# Tuning a minibinder against a Vibrio chemotaxis protein

The target is a methyl-accepting chemotaxis protein from Vibrio, possibly just one domain of it. Its binding site runs along helices that mix hydrophobic side chains with polar and charged ones.

Target sequence: VTANEVAKNEKGAEGADKEADDATKKGSVVVKESTESIKKLYERIDMAVEEVQGLESATANIETILKVINDIADHTNLLAQNAAIEAARAGQSGRGFAMVAEEDRKLAKRTQKSTTEIRR

Starting minibinder, 75 residues: SLGEEAARVAARLAETDAELGELLARHAELSALGPNMSPGQRRIAAQQRDDMARLRAREIELYRQLAEIFERIAS

Predicted structure:
């Protein structure tokens, strides 16, 4: 291996290293943004829990309940999307986690469709 | 009443979804460490994923209960 071939290989390795570093930084940003979104969702869900508990304590209005259920299903759907990101980072050990999250998402979406149909 | 049944299931669903969101946020914080996770932190993250799977199974059951209630309302 000549000095020119060594220098060429080092330059290629530096380029690949920078691309890997950039990809890692972008992935970290996505995880951080996902974390902030999840924290905001937690706060909204906590408020929804208080609202639903109030409805449970009184004669429930079905139309109000359907709206709240739709909001909860929205949050389930978003949590499942964020779970897919975390499952990808976990690799093979995240596969079961991702599969259950996808089933959860499908049921939440079906529930939203049902709430819309009942409200009509 | 079916409205009260739906409210009860929705309350359980909201509580479960809130626990799930909190766990997912904590898991994301560990996951952000990437290669810097200690073996102990990796074990915690794996346990969090198991816990989230159990919570999601509960959510799935609760959503199925809602579907049943909705069928009764529509009938």
């Amino acid at each position: 291996v000549t000095a020119n071939e060594v220098a060429k290989n080092e330059k290629g390795a530096e380029g690949a290293d920078k691309e890997a570093d950039d990809a890692t930084k972008k992935g970290s940003v996505v995880v951080k943004e996902s974390t902030e979104s999840i924290k905001k969702l937690y706060e909204r869900i906590d408020m929804a829990v208080e609202e639903v508990q109030g409805l449970e304590s009184a004669t429930a209005n079905i139309e109000t309940i359907l709206k709240v259920i739709n909001d909860i299903a929205d949050h389930t759907n978003l949590l499942a999307q964020n779970a897919a990101i975390e499952a990808a980072r976990a690799g093979q050990s995240g596969r079961g986690f991702a599969m259950v999250a996808e089933e959860d998402r499908k049921l939440a979406k079906r529930t939203q469709k049902s709430t819309t149909e009942i409200r009509r | 009443s079916l409205g009260e049944e739906a409210a009860r299931v929705a309350a359980r669903l909201a509580e479960t979804d809130a626990e799930l969101g909190e766990l997912l946020a904590r898991h994301a914080e560990l996951s952000a460490l990437g290669p810097n996770m200690s073996p102990g932190q990796r074990r915690i993250a794996a346990q969090q994923r198991d816990d989230m799977a159990r919570l999601r199974a509960r959510e799935i059951e609760l959503y199925r209960q809602l579907a049943e209630i909705f069928e009764r309302i529509a009938s």

Every structure and binding outcome here is computed, and none has been measured. Each mutant is made from, and compared with, the best design so far: the incumbent.

## 1. R49Y/A57V

Does R49Y/A57V leave predicted binding unchanged? No, it drops sharply. In the binder's second helix, R49 rests against target A90 and F97 and hydrogen-bonds to target S93, while A57 only grazes target V100. The mutant cannot be placed reliably on the target, and either substitution could be responsible.

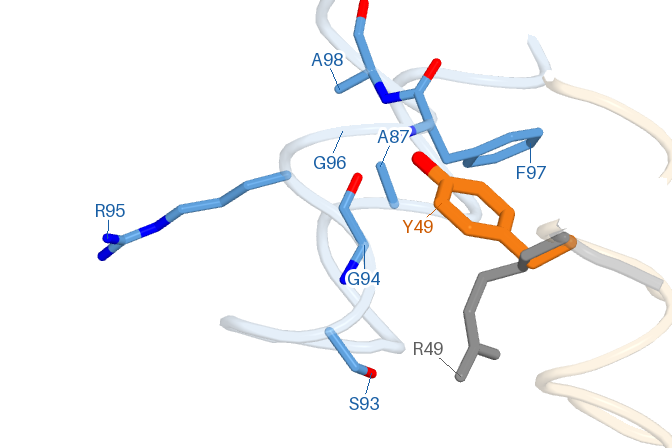
R49Y overlaid on the incumbent's pose near target S93 and F97, with the old side chain gray, the new one orange and target residues blue. Dashes in these pictures mark polar contacts in a single prediction; a bond that most other predictions lack is treated as absent in the text.

## 2. R49L

Is R49L predicted to strengthen or weaken binding? To weaken it greatly, leaving no dependable binding geometry. Leucine is hydrophobic enough for target F97, but probably lacks arginine's reach and cannot replace its hydrogen bond to target S93.

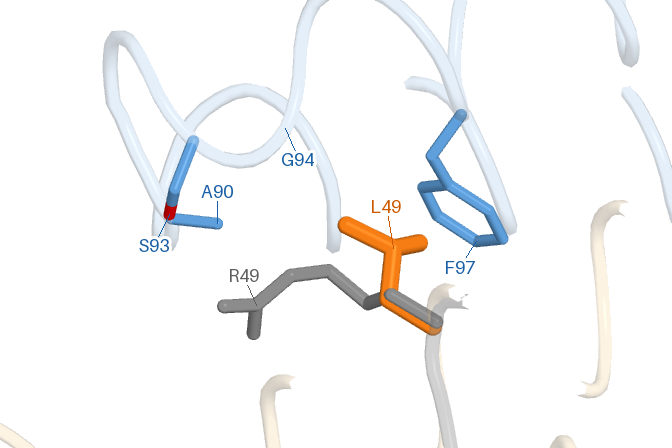
R49L beside target A90, S93 and F97.

## 3. E15M/E22D

Would E15M/E22D make the modelled complex more or less stable? About equally stable, so neither substitution is kept. In the first helix, M15 meets target Y42, where E15 only brushed target V49 and Q53. The shorter D22 gives up E22's contact with that same tyrosine, and some packing disappears elsewhere, so gains and losses may cancel.

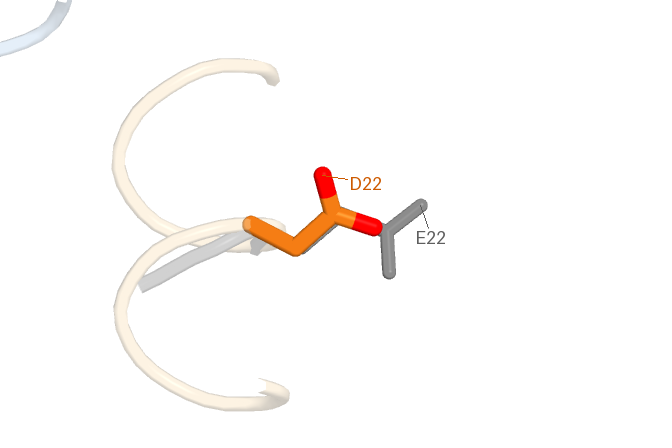
E22D, with no target residue close enough to draw.

## 4. A7I/S31Y

Is A7I/S31Y predicted to bind better than the incumbent? No, far more poorly, with no trustworthy placement. In the first helix, A7 sits against target E56 and I65, and S31 hydrogen-bonds to target E86 and R89. Added bulk at either position could disturb the fit.

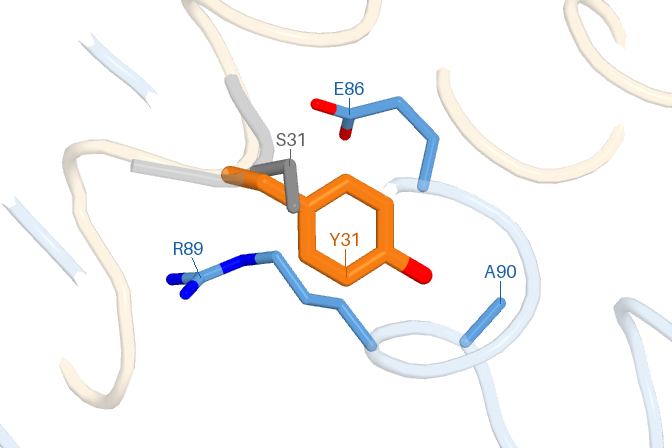
S31Y beside target E86, R89 and A90.

## 5. E59N/R64Y

Is predicted binding enhanced by E59N/R64Y? No, it is greatly diminished. Replacing binder E59 removes a negative charge near target D104, but also the packing there. Binder Y64 lies against target L107, giving up arginine's salt bridge to target E103. The losses appear to outweigh the gains.

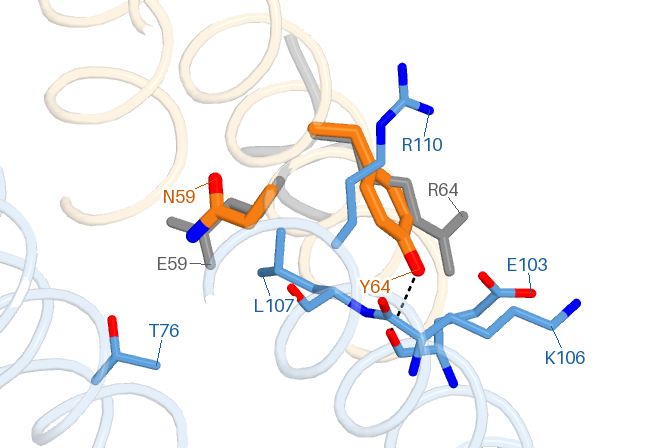
E59N/R64Y with target T76, E103 and L107.

## 6. H27E/L66M

Is H27E/L66M expected to keep, gain or lose binding? To lose heavily, with no reliable complex emerging. Binder H27 hydrogen-bonds to target E86, and binder L66 touches target I69. Glutamate facing glutamate suggests repulsion, though the methionine may contribute too.

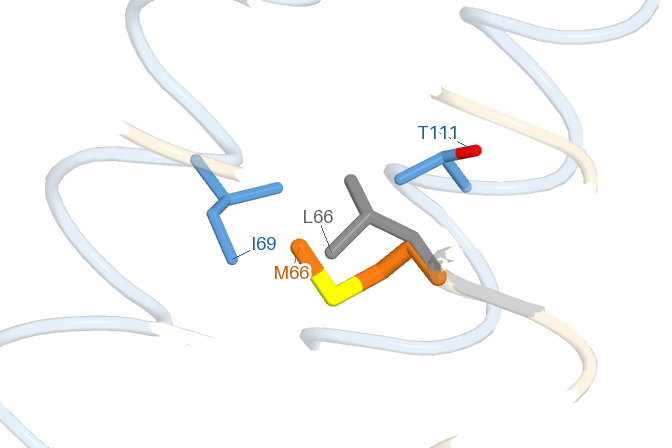
Binder L66M near target I69 and T111.

## 7. L24H/F70N

Does L24H/F70N leave predicted binding unchanged? No, it falls steeply, and the binder's position becomes uncertain. Binder L24 nestles among target I38, L79, N82, A83 and E86, while binder F70 covers target L66, I69, S114, T115 and I118. More polar side chains probably suit these partly hydrophobic patches poorly, although their effects cannot be separated.

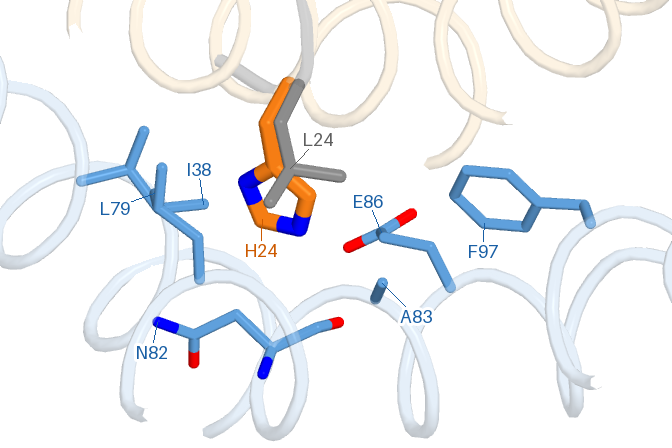
L24H among target I38, L79, N82, A83 and E86.

## 8. A7S

Is A7S predicted to strengthen or weaken binding? To weaken it. Serine keeps alanine's contact with target I65 but loses target E56. Farther along, the first helix loses packing against target I38, Y42 and V49, though binder D17 gains target I72. The added hydroxyl may subtly change how this helix sits.

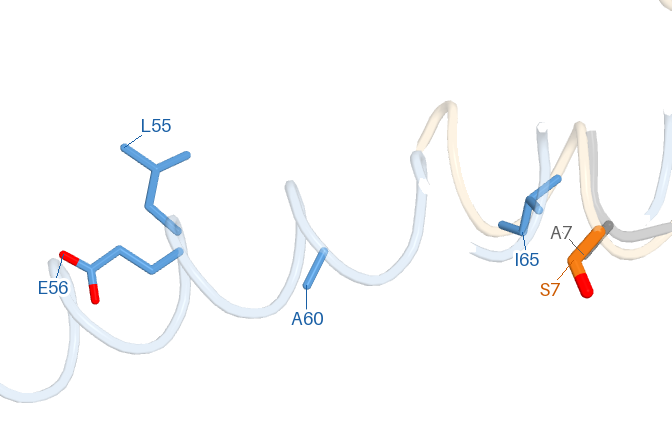
A7S near target E56 and I65.

## 9. A25I

Would A25I make the modelled complex more or less stable? Much less stable, with no convincing arrangement of the partners. Binder A25 lies against target I38, and a larger, branched isoleucine may not fit where a methyl group does.

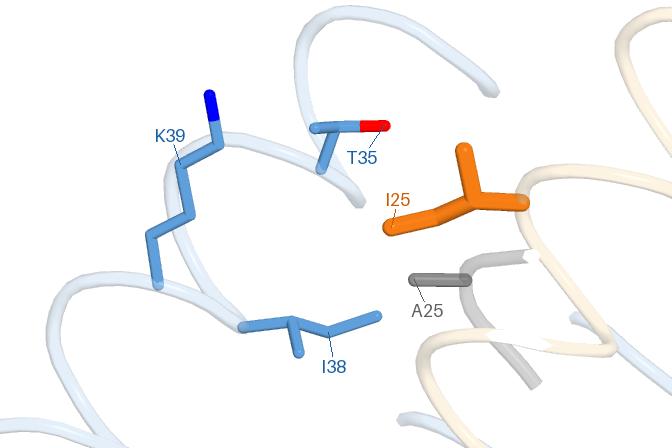
A25I facing target T35, I38 and K39.

## 10. R49H

Is R49H predicted to be a better binder than the incumbent? No, a far poorer one that cannot be positioned with confidence. Histidine can hydrogen-bond, but its short, mostly neutral side chain seems unable to replace arginine across target A90, S93 and F97.

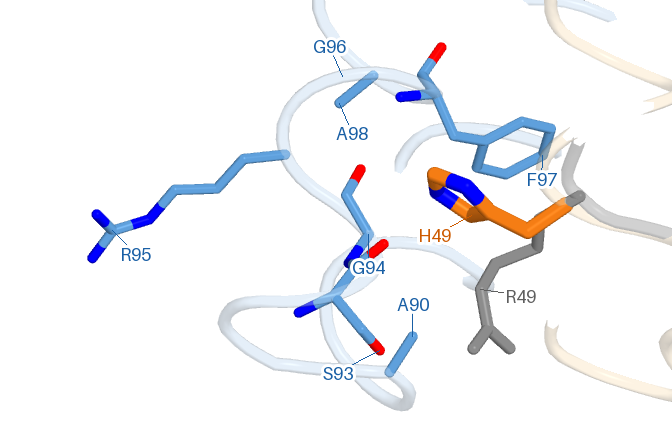
R49H near target A90, S93 and F97.

## 11. L24A/E59A

Is predicted binding enhanced by L24A/E59A? No, it is severely diminished, and no clear binding mode remains. Alanine trims away most of binder L24, which contacts the patch around target L79 and A83, and of binder E59, which contacts target D104. Any relief from charge repulsion apparently fails to repay the lost packing.

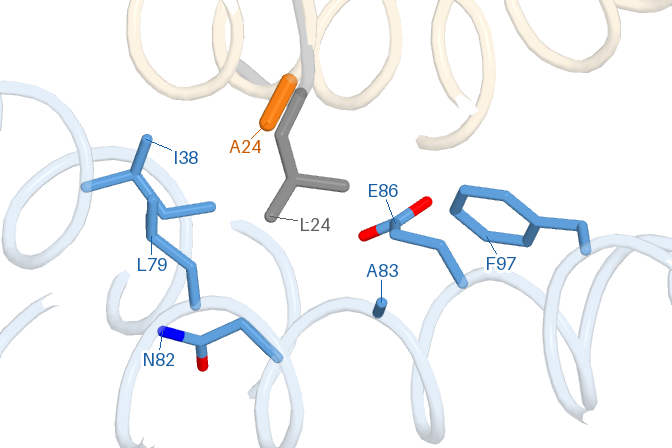
L24A facing target L79, N82, A83 and E86.

## 12. E29K/A32I

Is E29K/A32I expected to keep, gain or lose binding? To lose a great deal. Binder E29 forms a salt bridge with target K39, whereas K29 finds no lasting partner. Binder I32, like the alanine, only skims target R89. The binder shifts and loses packing on target I38, Y42 and V49. Charge reversal is a plausible cause, but is not tested alone.

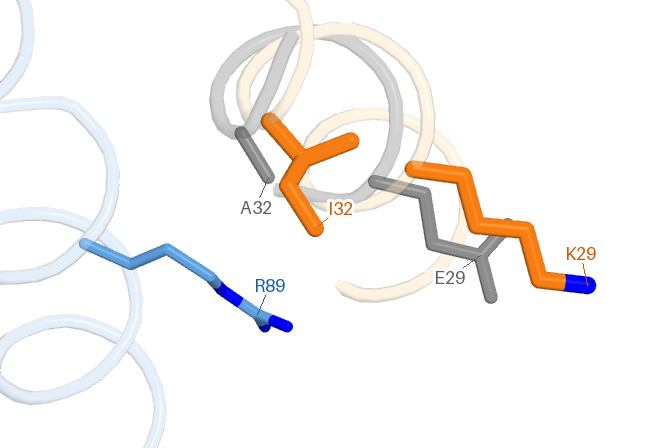
E29K/A32I with target R89.

## 13. Y63I

Does Y63I leave predicted binding unchanged? No, it goes far down. In the second helix, Y63 fits among target A73, T76, L107, A108 and T111, hydrogen-bonding to T76. Isoleucine merely grazes target I72, and the binder sits differently, suggesting that the ring and its hydroxyl help fix the orientation.

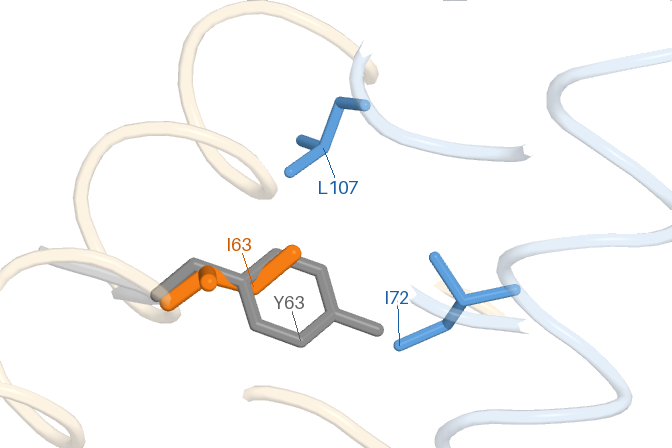
Y63I with target I72 and L107.

## 14. A6L/D17N

Is A6L/D17N predicted to strengthen or weaken binding? To strengthen it, making this the new incumbent. Binder L6 reaches target I65 and I69, which alanine hardly touches. Binder N17 keeps aspartate's hydrogen bond to target T76, adds one to target H75, and packs against target I72 and H75 instead of I45 and T76. A few contacts elsewhere are lost, but extra hydrophobic burial, the new hydrogen bond or both may more than compensate.

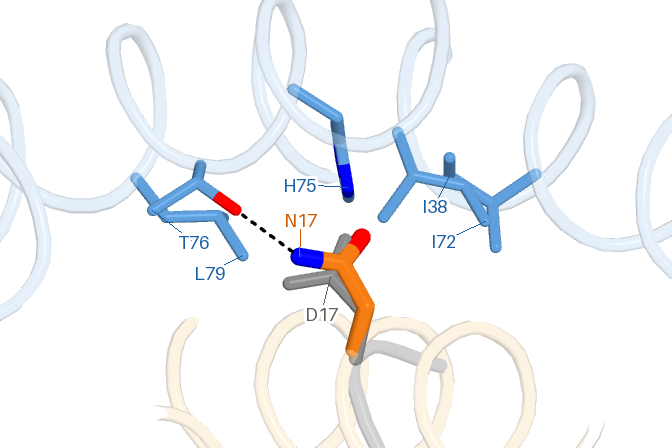
D17N near target I72, H75 and T76.

## 15. R56V

Would R56V make the modelled complex more or less stable? More stable, so it joins A6L/D17N in the incumbent. Binder R56 makes a salt bridge to target D104 and a hydrogen bond to the backbone of target L79. Valine surrenders both but still packs against target V100 and D104. The first helix's contacts also adjust, with N17 now hydrogen-bonding to the backbone of target I72. Perhaps burying a long, charged arginine costs more than its polar contacts return.

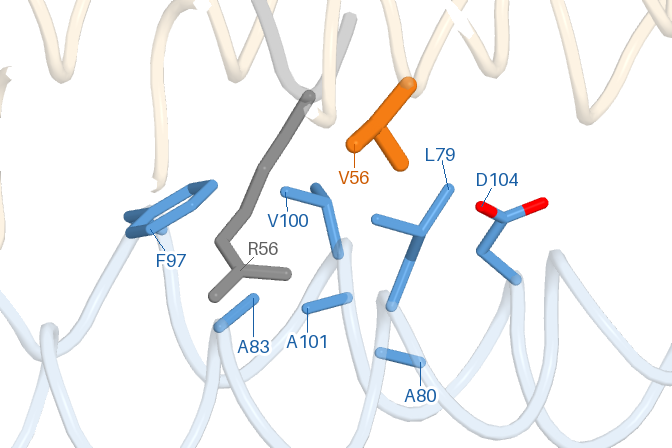
R56V near target L79, V100 and D104.

## 16. E22F

Is E22F predicted to bind better than the incumbent? No, they are on par, and the substitution is dropped. Binder E22 has no consistent partner in this incumbent, while phenylalanine lies against target Y42. That aromatic contact seems to add little.

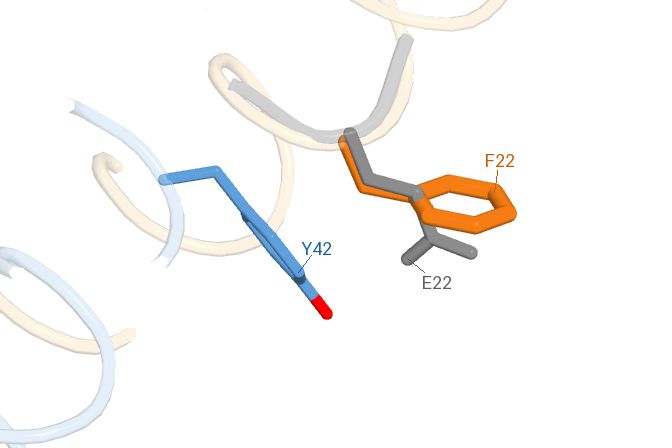
E22F beside target Y42.

## 17. H27D/F70I

Is predicted binding enhanced by H27D/F70I? No, it is strongly diminished. Binder D27 replaces a hydrogen bond to target E86 with a nearby like charge. Binder I70 holds target S114 and I118 but loses target L66, T111 and T115, and binder R49 lets go of target A90 and S93. Repulsion and reduced packing may both matter.

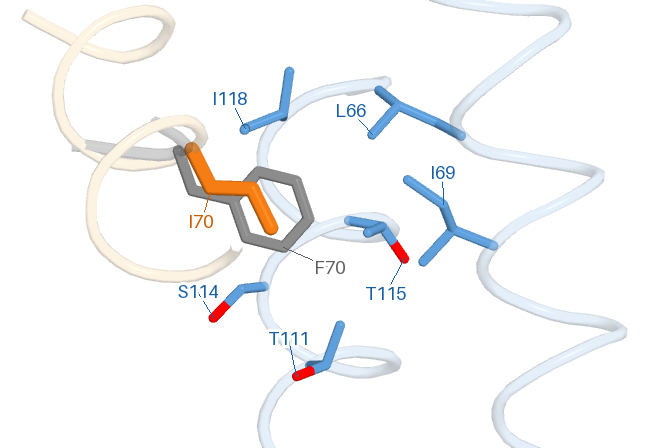
F70I among target L66, T111, S114, T115 and I118.

## 18. S31R

Is S31R expected to keep, gain or lose binding? To keep it about level, so the incumbent stands. Arginine trades serine's hydrogen bond to target E86 for a salt bridge, but brings positive charge close to target R89. These effects may offset each other, as may the contacts gained and lost elsewhere.

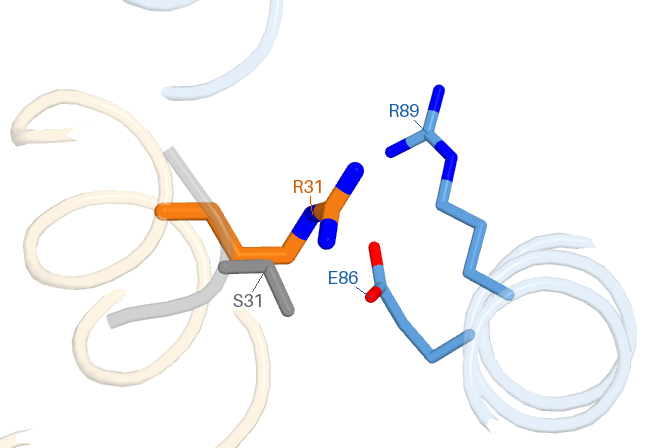
S31R beside target E86 and R89.

## 19. R49E

Does R49E leave predicted binding unchanged? No, it goes down. Glutamate only brushes target A90 and S93, losing arginine's hydrogen bond and its packing on target F97. With tyrosine, leucine and histidine also appearing in poorer mutants, this position seems to favor arginine's long stem and hydrogen-donating tip together.

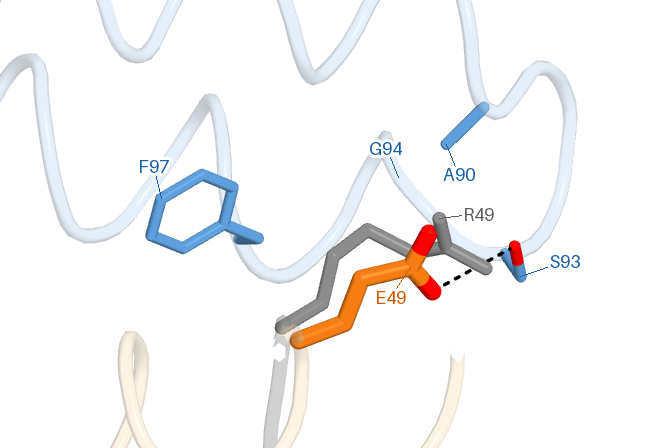
R49E near target A90, S93 and F97.

## What this target wants from a binder

The best design is A6L/D17N/R56V, which has a confidently modelled interface and is predicted to bind far better than the start.

Final sequence: SLGEELARVAARLAETNAELGELLARHAELSALGPNMSPGQRRIAAQQRDDMARLVAREIELYRQLAEIFERIAS

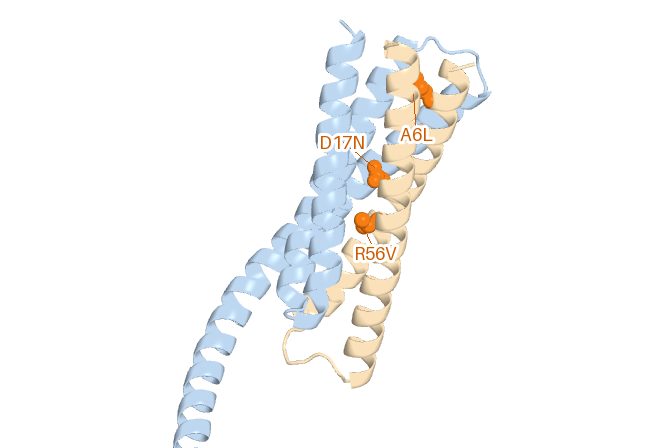
The final complex, with the target pale blue, the binder pale orange and the A6L/D17N/R56V side chains as orange spheres.

The predictions favor hydrophobic packing spread along both binder helices. Y63 appears to anchor the binder around target T76 and L107. L24 covers target L79 and A83, and F70 the patch around target I118, though these two are only altered alongside other positions. Compact valine is preferred to arginine at binder position 56, and L6, against target I65 and I69, is favored in combination with N17.

The favored polar contacts are specific: binder N17 to target T76 and the I72 backbone, binder H27 to target E86, and binder R49 to target S93, with its side chain also resting on target F97.

The predictions argue against isoleucine at binder position 25, serine at 7, and replacing R49 or Y63. Paired substitutions also caution against an acid at 27, lysine at 29, and smaller or more polar residues at 24 and 70. A new contact need not help: neither F22 against target Y42 nor R31 against target E86 improves predicted binding.